# Side-chain swaps in a minibinder against a carboxyltransferase domain

The target was a carboxyltransferase domain-containing protein from Actinomycetes.

Target sequence: MIEVLATGPLVTIQDLGRPGWASVGVGRSGAADRAALTLANRLVANPEGAAALEVLFGGLVISARRHVWLALSGAPAPATVDGAPVGHHAVFPLAPGERLRLGRPDSGLRTYLAVRGGIDVPPVLGSRSRDTLSGIGPDPLRAGALLPVGPEPGELPLVDQAPVPVPPGGPVTLRAVRGPRDRFLTDPRALERDGWVVSTRADRIGLRLTGRTVAAGADAGGMASEGLTRGAVQLPPGGEPVVFLADHPTTGGYPVIAVLLDADADRAAQLRPGQAVRIRLLDPDSTHG

Starting minibinder: LREYNPKVPDEENIAAMILHELGSLGFKTPEIAREAARIMREYFPDYKDVPQEYEDHWLKELQ

Here is the predicted structure of the unmutated complex.
Amino acid sequence: MIEVLATGPLVTIQDLGRPGWASVGVGRSGAADRAALTLANRLVANPEGAAALEVLFGGLVISARRHVWLALSGAPAPATVDGAPVGHHAVFPLAPGERLRLGRPDSGLRTYLAVRGGIDVPPVLGSRSRDTLSGIGPDPLRAGALLPVGPEPGELPLVDQAPVPVPPGGPVTLRAVRGPRDRFLTDPRALERDGWVVSTRADRIGLRLTGRTVAAGADAGGMASEGLTRGAVQLPPGGEPVVFLADHPTTGGYPVIAVLLDADADRAAQLRPGQAVRIRLLDPDSTHG
Amino acid sequence: LREYNPKVPDEENIAAMILHELGSLGFKTPEIAREAARIMREYFPDYKDVPQEYEDHWLKELQ
């Protein structure tokens, strides 16, 4: 059992989501930054899709009722166990009665906390993720919550730290593939212009880019609904693009003019308001690594 | 909800974004809207624009 003593602004339980429900209007959801979730799980020798905590902008305080192994990834929040610093992207113990405290991250937004054994709450439709759009999955945590921890998988590996870059605080380039509806644009490369910044209109569903607008042709407003994916860049009326994230709707009625690469959708989930964004559009054949 | 403002401290823009994210949980009941307001007062005490419009909106939808 892990006891939640304080949450900060928002803590949800996330795994890699619930695929296969789009036909009934239920999106996948899952960790907004999937690479960060899988890293934290690997550090504690969990299956990569084990449920962990997604902590928006720090402030989490927990204790444990037994000795547990923990790892933190994603946005680099200063962290202490009873006042002693613990490392980011590192495995560390939490003994019974000790308190882990997360500060506010130095950069990025979402920090992931994995516990060896995983967060063992009942799944809903095959996943322990909270989908903030549909409301499916465990409620956001409150102080006083008790979280069951699952059985520890096999032997703990000897990996004790990972030298992985953290989300940057400065300008970010996001890679995307053009289309499928970029034919509605007067300039199909308009997204590559300088001047995009992240707006305050950002959450697990998506983020809006502002500072510029993208012009659409006369026919753009007549579209039927089409399927959406994580990383889709949608052009609504007014010309300020929306980058869809983990809790995106399953369909939308505005053109999708680009799709981020998966790694760049992970980076997008860590962008703060005012952070400068450049989009680099790749031709379909140039995405081969 | 406030738009991004480059003339205020970064923390004020982050607070506005976090309030937007709390709204994505759905201000579906007065209790959720009050919880969002409590969170904002606790973690962003200098952020004065707790939007009564979200709380009032949910009260109307519950009627």

All structures and changes in binding described here were predicted by computer, and none was measured experimentally.

Round 1. Tyrosine in place of the binder's Glu3 and asparagine in place of Ser24 ranked about the same as the starting design, which remained the template. In the N-terminal loop, Tyr3 traded a salt bridge with the target's Arg201 for packing against Arg201 and Arg208 and backbone hydrogen bonding to Thr200. Asn24, in helix 1, gained a hydrogen bond to the target's Asp203. Gains and losses may have cancelled.

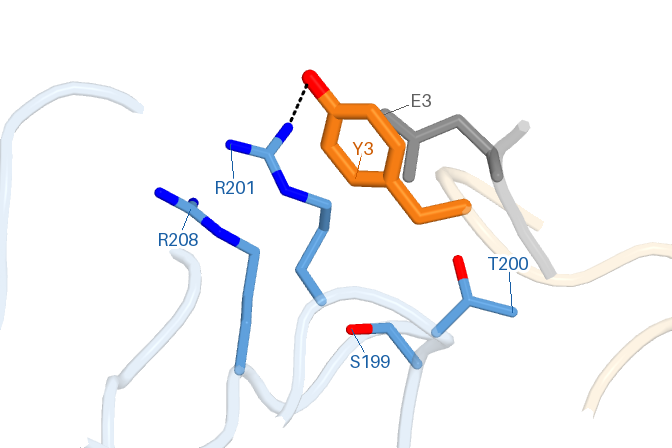
Tyrosine in place of Glu3 near target Thr200, Arg201 and Arg208, with the old side chain gray, the new one orange and target residues blue. Here and below, any dashes link polar atoms that lie close in one sampled model; only those that persist from model to model count as bonds in the text.

Round 2. With asparagine in place of Tyr4, isoleucine in place of Met17 and tyrosine in place of Glu21, the design ranked far worse. No reliable complex emerged. Tyr4 had rested against the target's Val197, Pro273 and Gly274, while Met17 in helix 1 had reached Leu109, Thr200, Ala202 and Pro273. Glu21 had formed a salt bridge with the target's Arg110 and a hydrogen bond to the Arg204 backbone. A bulky, neutral ring cannot supply that charge, though any of the swaps could have been responsible.

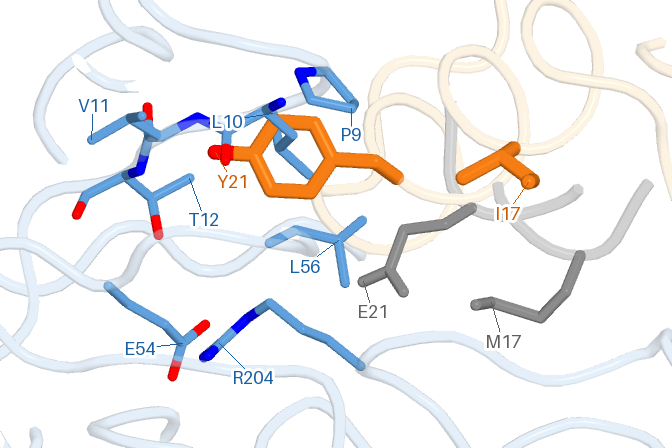
Tyrosine for Glu21 and isoleucine for Met17, overlaid on the template's pose near target Leu10, Leu56 and Arg204.

Round 3. Leucine in place of Tyr4, together with isoleucine in place of Phe44, also ranked far worse. The binder could not be placed with confidence. Phe44, in the loop after helix 2, had lain against the target's Pro9, Phe57 and Arg104. Both swaps kept a hydrophobic side chain but removed a flat ring, suggesting that shape mattered at one or both sites.

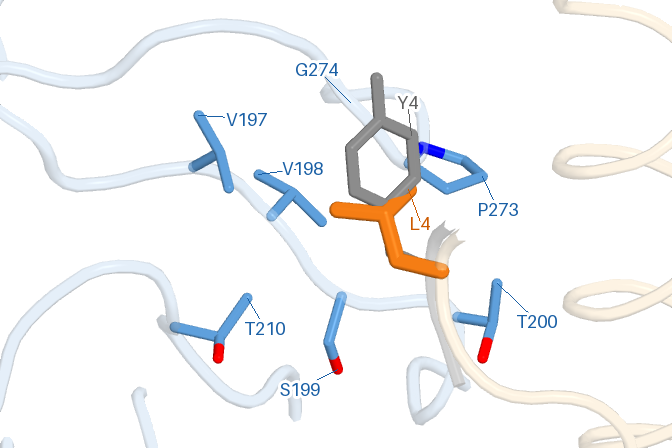
Leucine in place of Tyr4 near target Val197, Pro273 and Gly274.

Round 4. A design with glutamine in place of Leu1 and arginine in place of Glu11 was predicted to bind more weakly. Leu1 had only grazed the target, but Glu11 in helix 1 had formed a salt bridge with its Arg104. Neither new residue held a contact, and the binder's Phe44 also lost touch with Arg104. Putting like charges close together was the likelier cause.

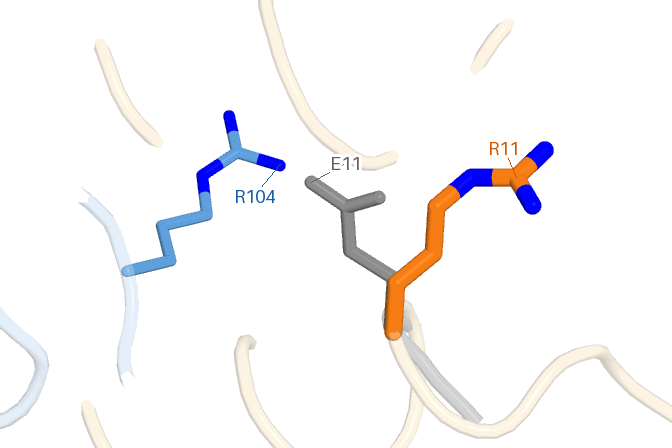
Arginine in place of Glu11 near target Arg104.

Round 5. Phenylalanine in place of Tyr4 and proline in place of Ser24 ranked better, and this design became the template. Phe4 kept the ring against the target's Pro273 and Gly274, exchanged Val197 for Ser199, and hydrogen-bonded to Thr200 through its backbone. Pro24, like the serine, made only glancing contact. Helix 2 also shifted its contacts, with Met40 replacing Ile39 against the target's Pro9. The hydroxyl at position 4 appeared dispensable, but neither swap could be credited alone.

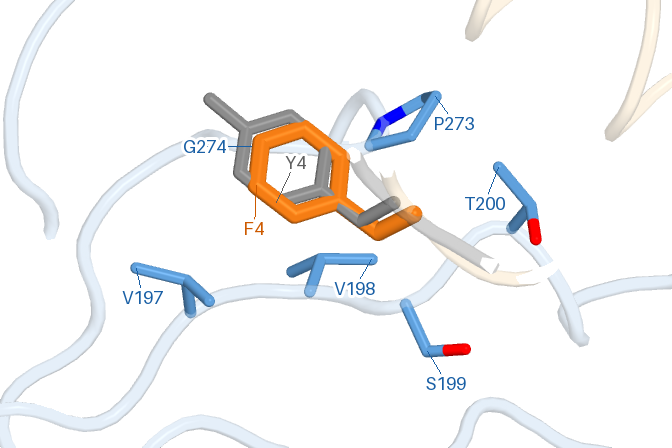
Phenylalanine in place of Tyr4 near target Ser199, Thr200, Pro273 and Gly274.

Round 6. Methionine in place of Ala16 and phenylalanine in place of Tyr43 left the ranking essentially unchanged, so the template stood. Met16 in helix 1 met the target's Thr200, just as alanine had. In helix 2, Phe43 gave up hydrogen bonds to the backbone of the target's Phe57 and Gly59, but its ring lay along those residues, Pro9, Gly58 and Arg104. Packing may have compensated for the missing hydroxyl.

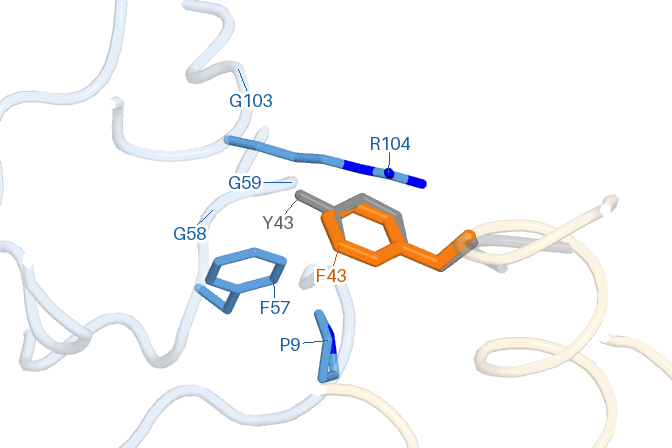
Phenylalanine in place of Tyr43 near target Pro9, Phe57, Gly59 and Arg104.

Round 7. Valine in place of both Ile18 and Ile32, with leucine in place of Phe44, was predicted to bind far more weakly. The model found no dependable arrangement. Ile18 in helix 1 had fitted against the target's Pro9, Leu56 and Phe57, and Phe44 had also met Phe57, whereas Ile32 in helix 2 had only brushed Arg142. Smaller side chains probably left the hydrophobic patch around Phe57 poorly covered.

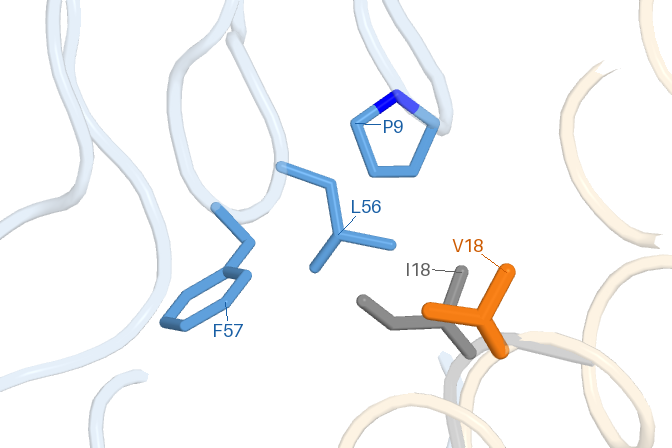
Valine in place of Ile18 near target Pro9, Leu56 and Phe57.

Round 8. Combining leucine in place of Lys28 with asparagine in place of Phe44 gave a far worse ranking. The binding mode became uncertain. Lys28, in the loop after helix 1, had held no lasting contact, so suspicion fell on the small, polar amide that replaced the ring facing the target's Phe57.

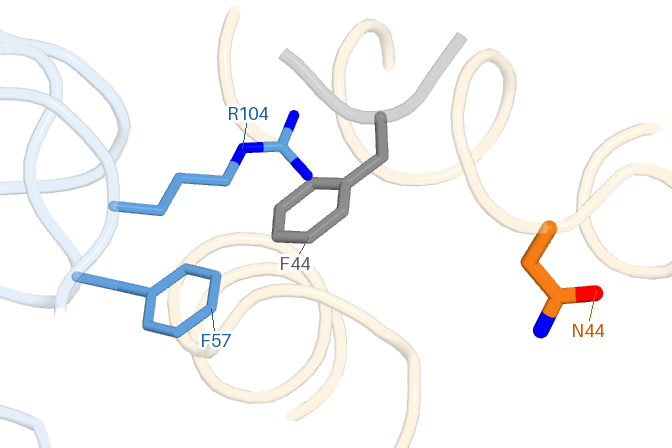
Asparagine for Phe44, overlaid on the template's pose near target Phe57 and Arg104.

Round 9. With arginine in place of Asn13 and methionine in place of Ile14, predicted binding was far weaker. These helix 1 positions kept their partners: Arg13 touched the target's Pro273, and Met14 added Leu109 to Phe57, Arg272 and Pro273. However, the binder's Arg2 and Phe4 lost their backbone hydrogen bonds to the target's Thr200, and Phe4 left Pro273. The longer side chains may have crowded out the N-terminal loop.

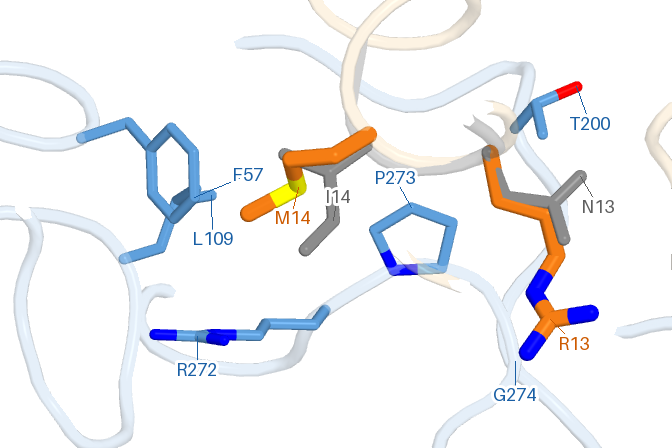
Methionine for Ile14 and arginine for Asn13 near target Phe57, Leu109, Arg272 and Pro273.

Round 10. Isoleucine in place of Leu1, lysine in place of Arg2 and histidine in place of Phe4 ranked far worse. Ile1 remained peripheral, and Lys2 preserved the backbone hydrogen bond to the target's Thr200. His4 retained only the contact with Gly274, and farther away the binder's Ile18, Leu22 and Met40 lost hydrophobic contacts. A smaller, more polar ring seemed a poor anchor for the loop.

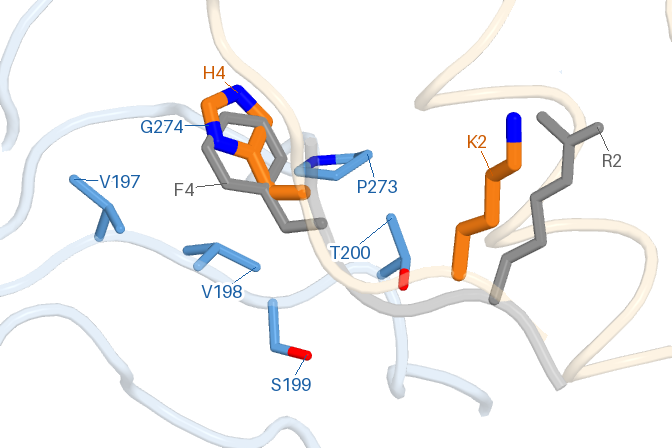
Histidine for Phe4 and lysine for Arg2 near target Thr200, Pro273 and Gly274.

Round 11. A variant carrying valine in place of Leu1, isoleucine in place of Glu3 and aspartate in place of Glu21 was predicted to bind much more weakly. It yielded no trustworthy complex. Isoleucine could not pair with the target's Arg201, although round 1 had tolerated losing that salt bridge. Aspartate kept the charge at position 21 but, being a methylene shorter, may have failed to reach the target's Arg110 and Arg204 backbone.

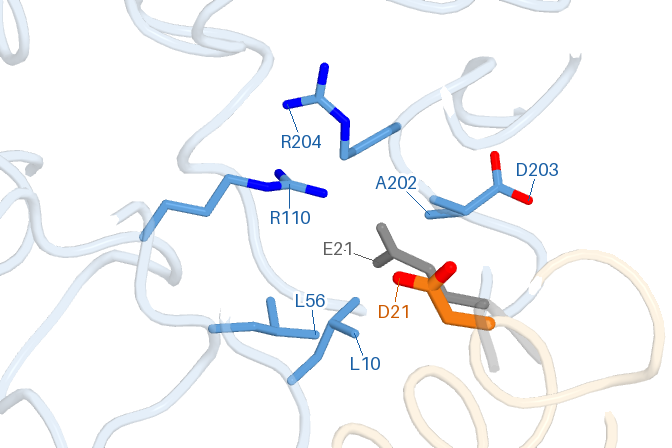
Aspartate in place of Glu21 near target Arg110, Asp203 and Arg204.

Round 12. Glutamate in place of His20, paired with valine in place of Phe44, ranked far worse. The prediction did not settle on a credible complex. His20 in helix 1 had lain along the target's Arg201, Ala202 and Asp203, where an added carboxylate might be repelled by the aspartate. Losing the Phe44 ring offered an equally plausible explanation.

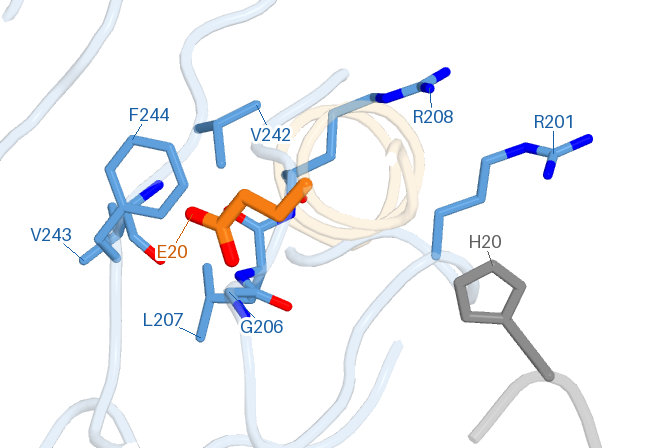
Glutamate for His20, overlaid on the template's pose near target Arg201 and Arg208.

Round 13. Tyrosine in place of both Phe4 and Ala36 was predicted to bind more tightly, and the design became the template. The restored Tyr4 kept the contacts of phenylalanine and regained the target's Val197. In helix 2, where alanine had made no stable contact, Tyr36 lightly touched the target's Pro9, Pro140 and Leu141. Since round 5 had improved with the opposite swap at position 4, either ring seemed suitable there. Tyr36 may have helped by covering the edge of the site.

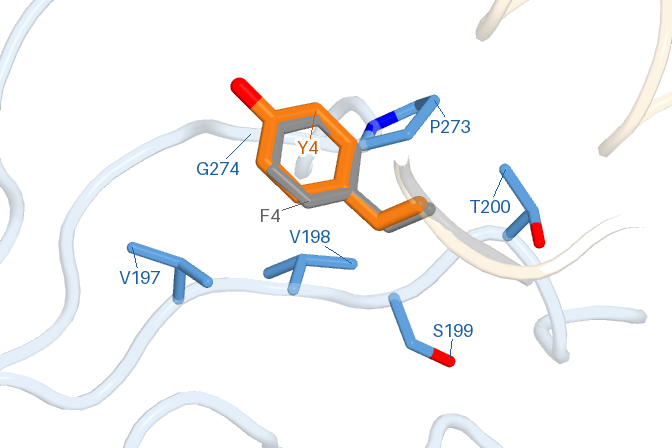
Tyrosine in place of Phe4 near target Val197, Ser199, Pro273 and Gly274.

Round 14. Proline in place of Met17 and arginine in place of Lys28 produced a far worse ranking. No convincing bound structure was obtained. The swap at position 28 conserved the charge of a marginal residue. Proline, by contrast, removed the long side chain that had spanned the target's Leu109, Thr200, Ala202 and Pro273, and it may have distorted the middle of helix 1.

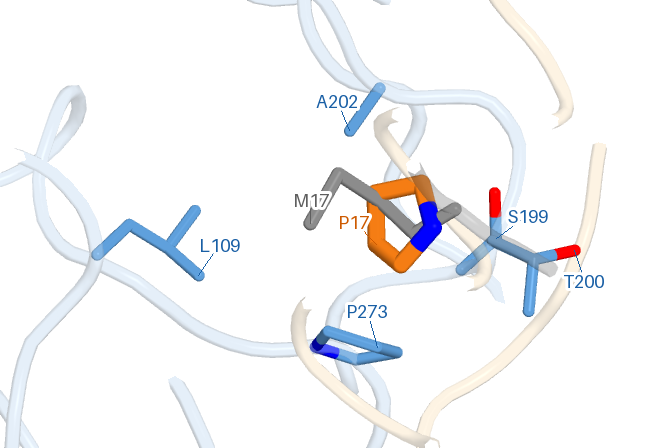
Proline for Met17, overlaid on the template's pose near target Leu109, Ala202 and Pro273.

Round 15. With asparagine in place of His20 and glutamine in place of Pro24, the design was predicted to bind far more weakly. Asn20 hydrogen-bonded to the backbone of the target's Thr200 but lost the histidine's packing and its hydrogen bond to Asp203. Gln24 only skimmed the surface. The binder's Asn13 and Ile14 also lost the target's Pro273, suggesting that helix 1 had shifted without the imidazole to seat it.

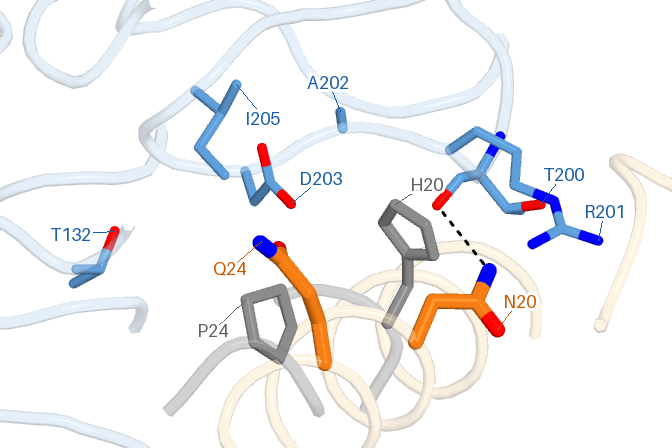
Asparagine for His20 and glutamine for Pro24 near target Thr200, Arg201 and Asp203.

Round 16. Serine in place of Pro24, lysine in place of Arg41 and valine in place of Pro51 ranked better, and all were retained. Ser24 brushed the target's Thr132 and Asp203 as proline had, while positions 41 and 51, in helices 2 and 3, made no steady contact before or after. The binder's Glu21 regained the target's Leu56, but the contacts did little to explain the gain. Removing prolines may have steadied the helices.

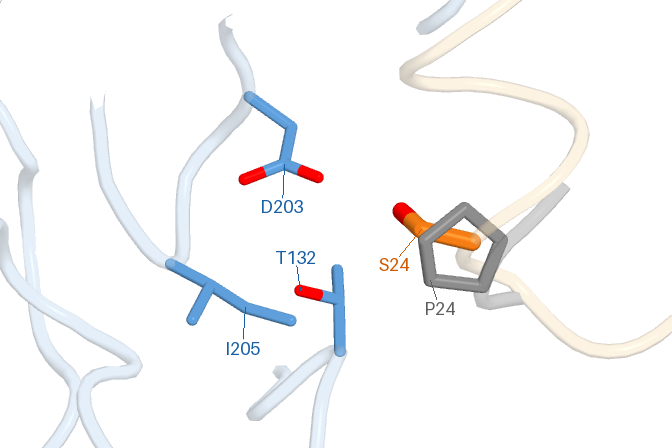
Serine in place of Pro24 near target Thr132, Asp203 and Ile205.

The design from round 16 was the best overall, with a confidently modelled interface, and ranked far better than the start. Positions 4 and 24 had returned to their original residues, so only Tyr36, Lys41 and Val51 distinguished it, all at or beyond the edge of the interface.

Final minibinder: LREYNPKVPDEENIAAMILHELGSLGFKTPEIAREYARIMKEYFPDYKDVVQEYEDHWLKELQ

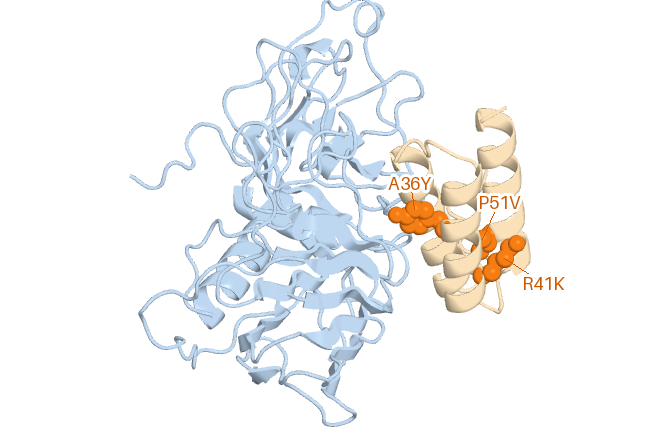
The final complex, with the target pale blue, the binder pale orange and side chains that differ from the start shown as orange spheres.

Because swaps were always combined, the preferences of single positions remained inferences. The predictions favored hydrophobic cover for the target's Pro9, Phe57 and Pro273: tyrosine or phenylalanine at binder positions 4 and 43, isoleucine at 14 and 18, methionine at 17 and phenylalanine at 44. Among polar contacts, they favored a full-length glutamate at 21 for the target's Arg110, an acid at 11 for Arg104, histidine at 20 beside Asp203, and an N-terminal backbone able to hydrogen-bond with Thr200. Positions 3, 16 and 24 tolerated some variation. The swaps to avoid, on these predictions, were those that shrank the hydrophobic anchors, replaced His20 or Glu21, reversed the charge at 11, or added length at 13 and 14.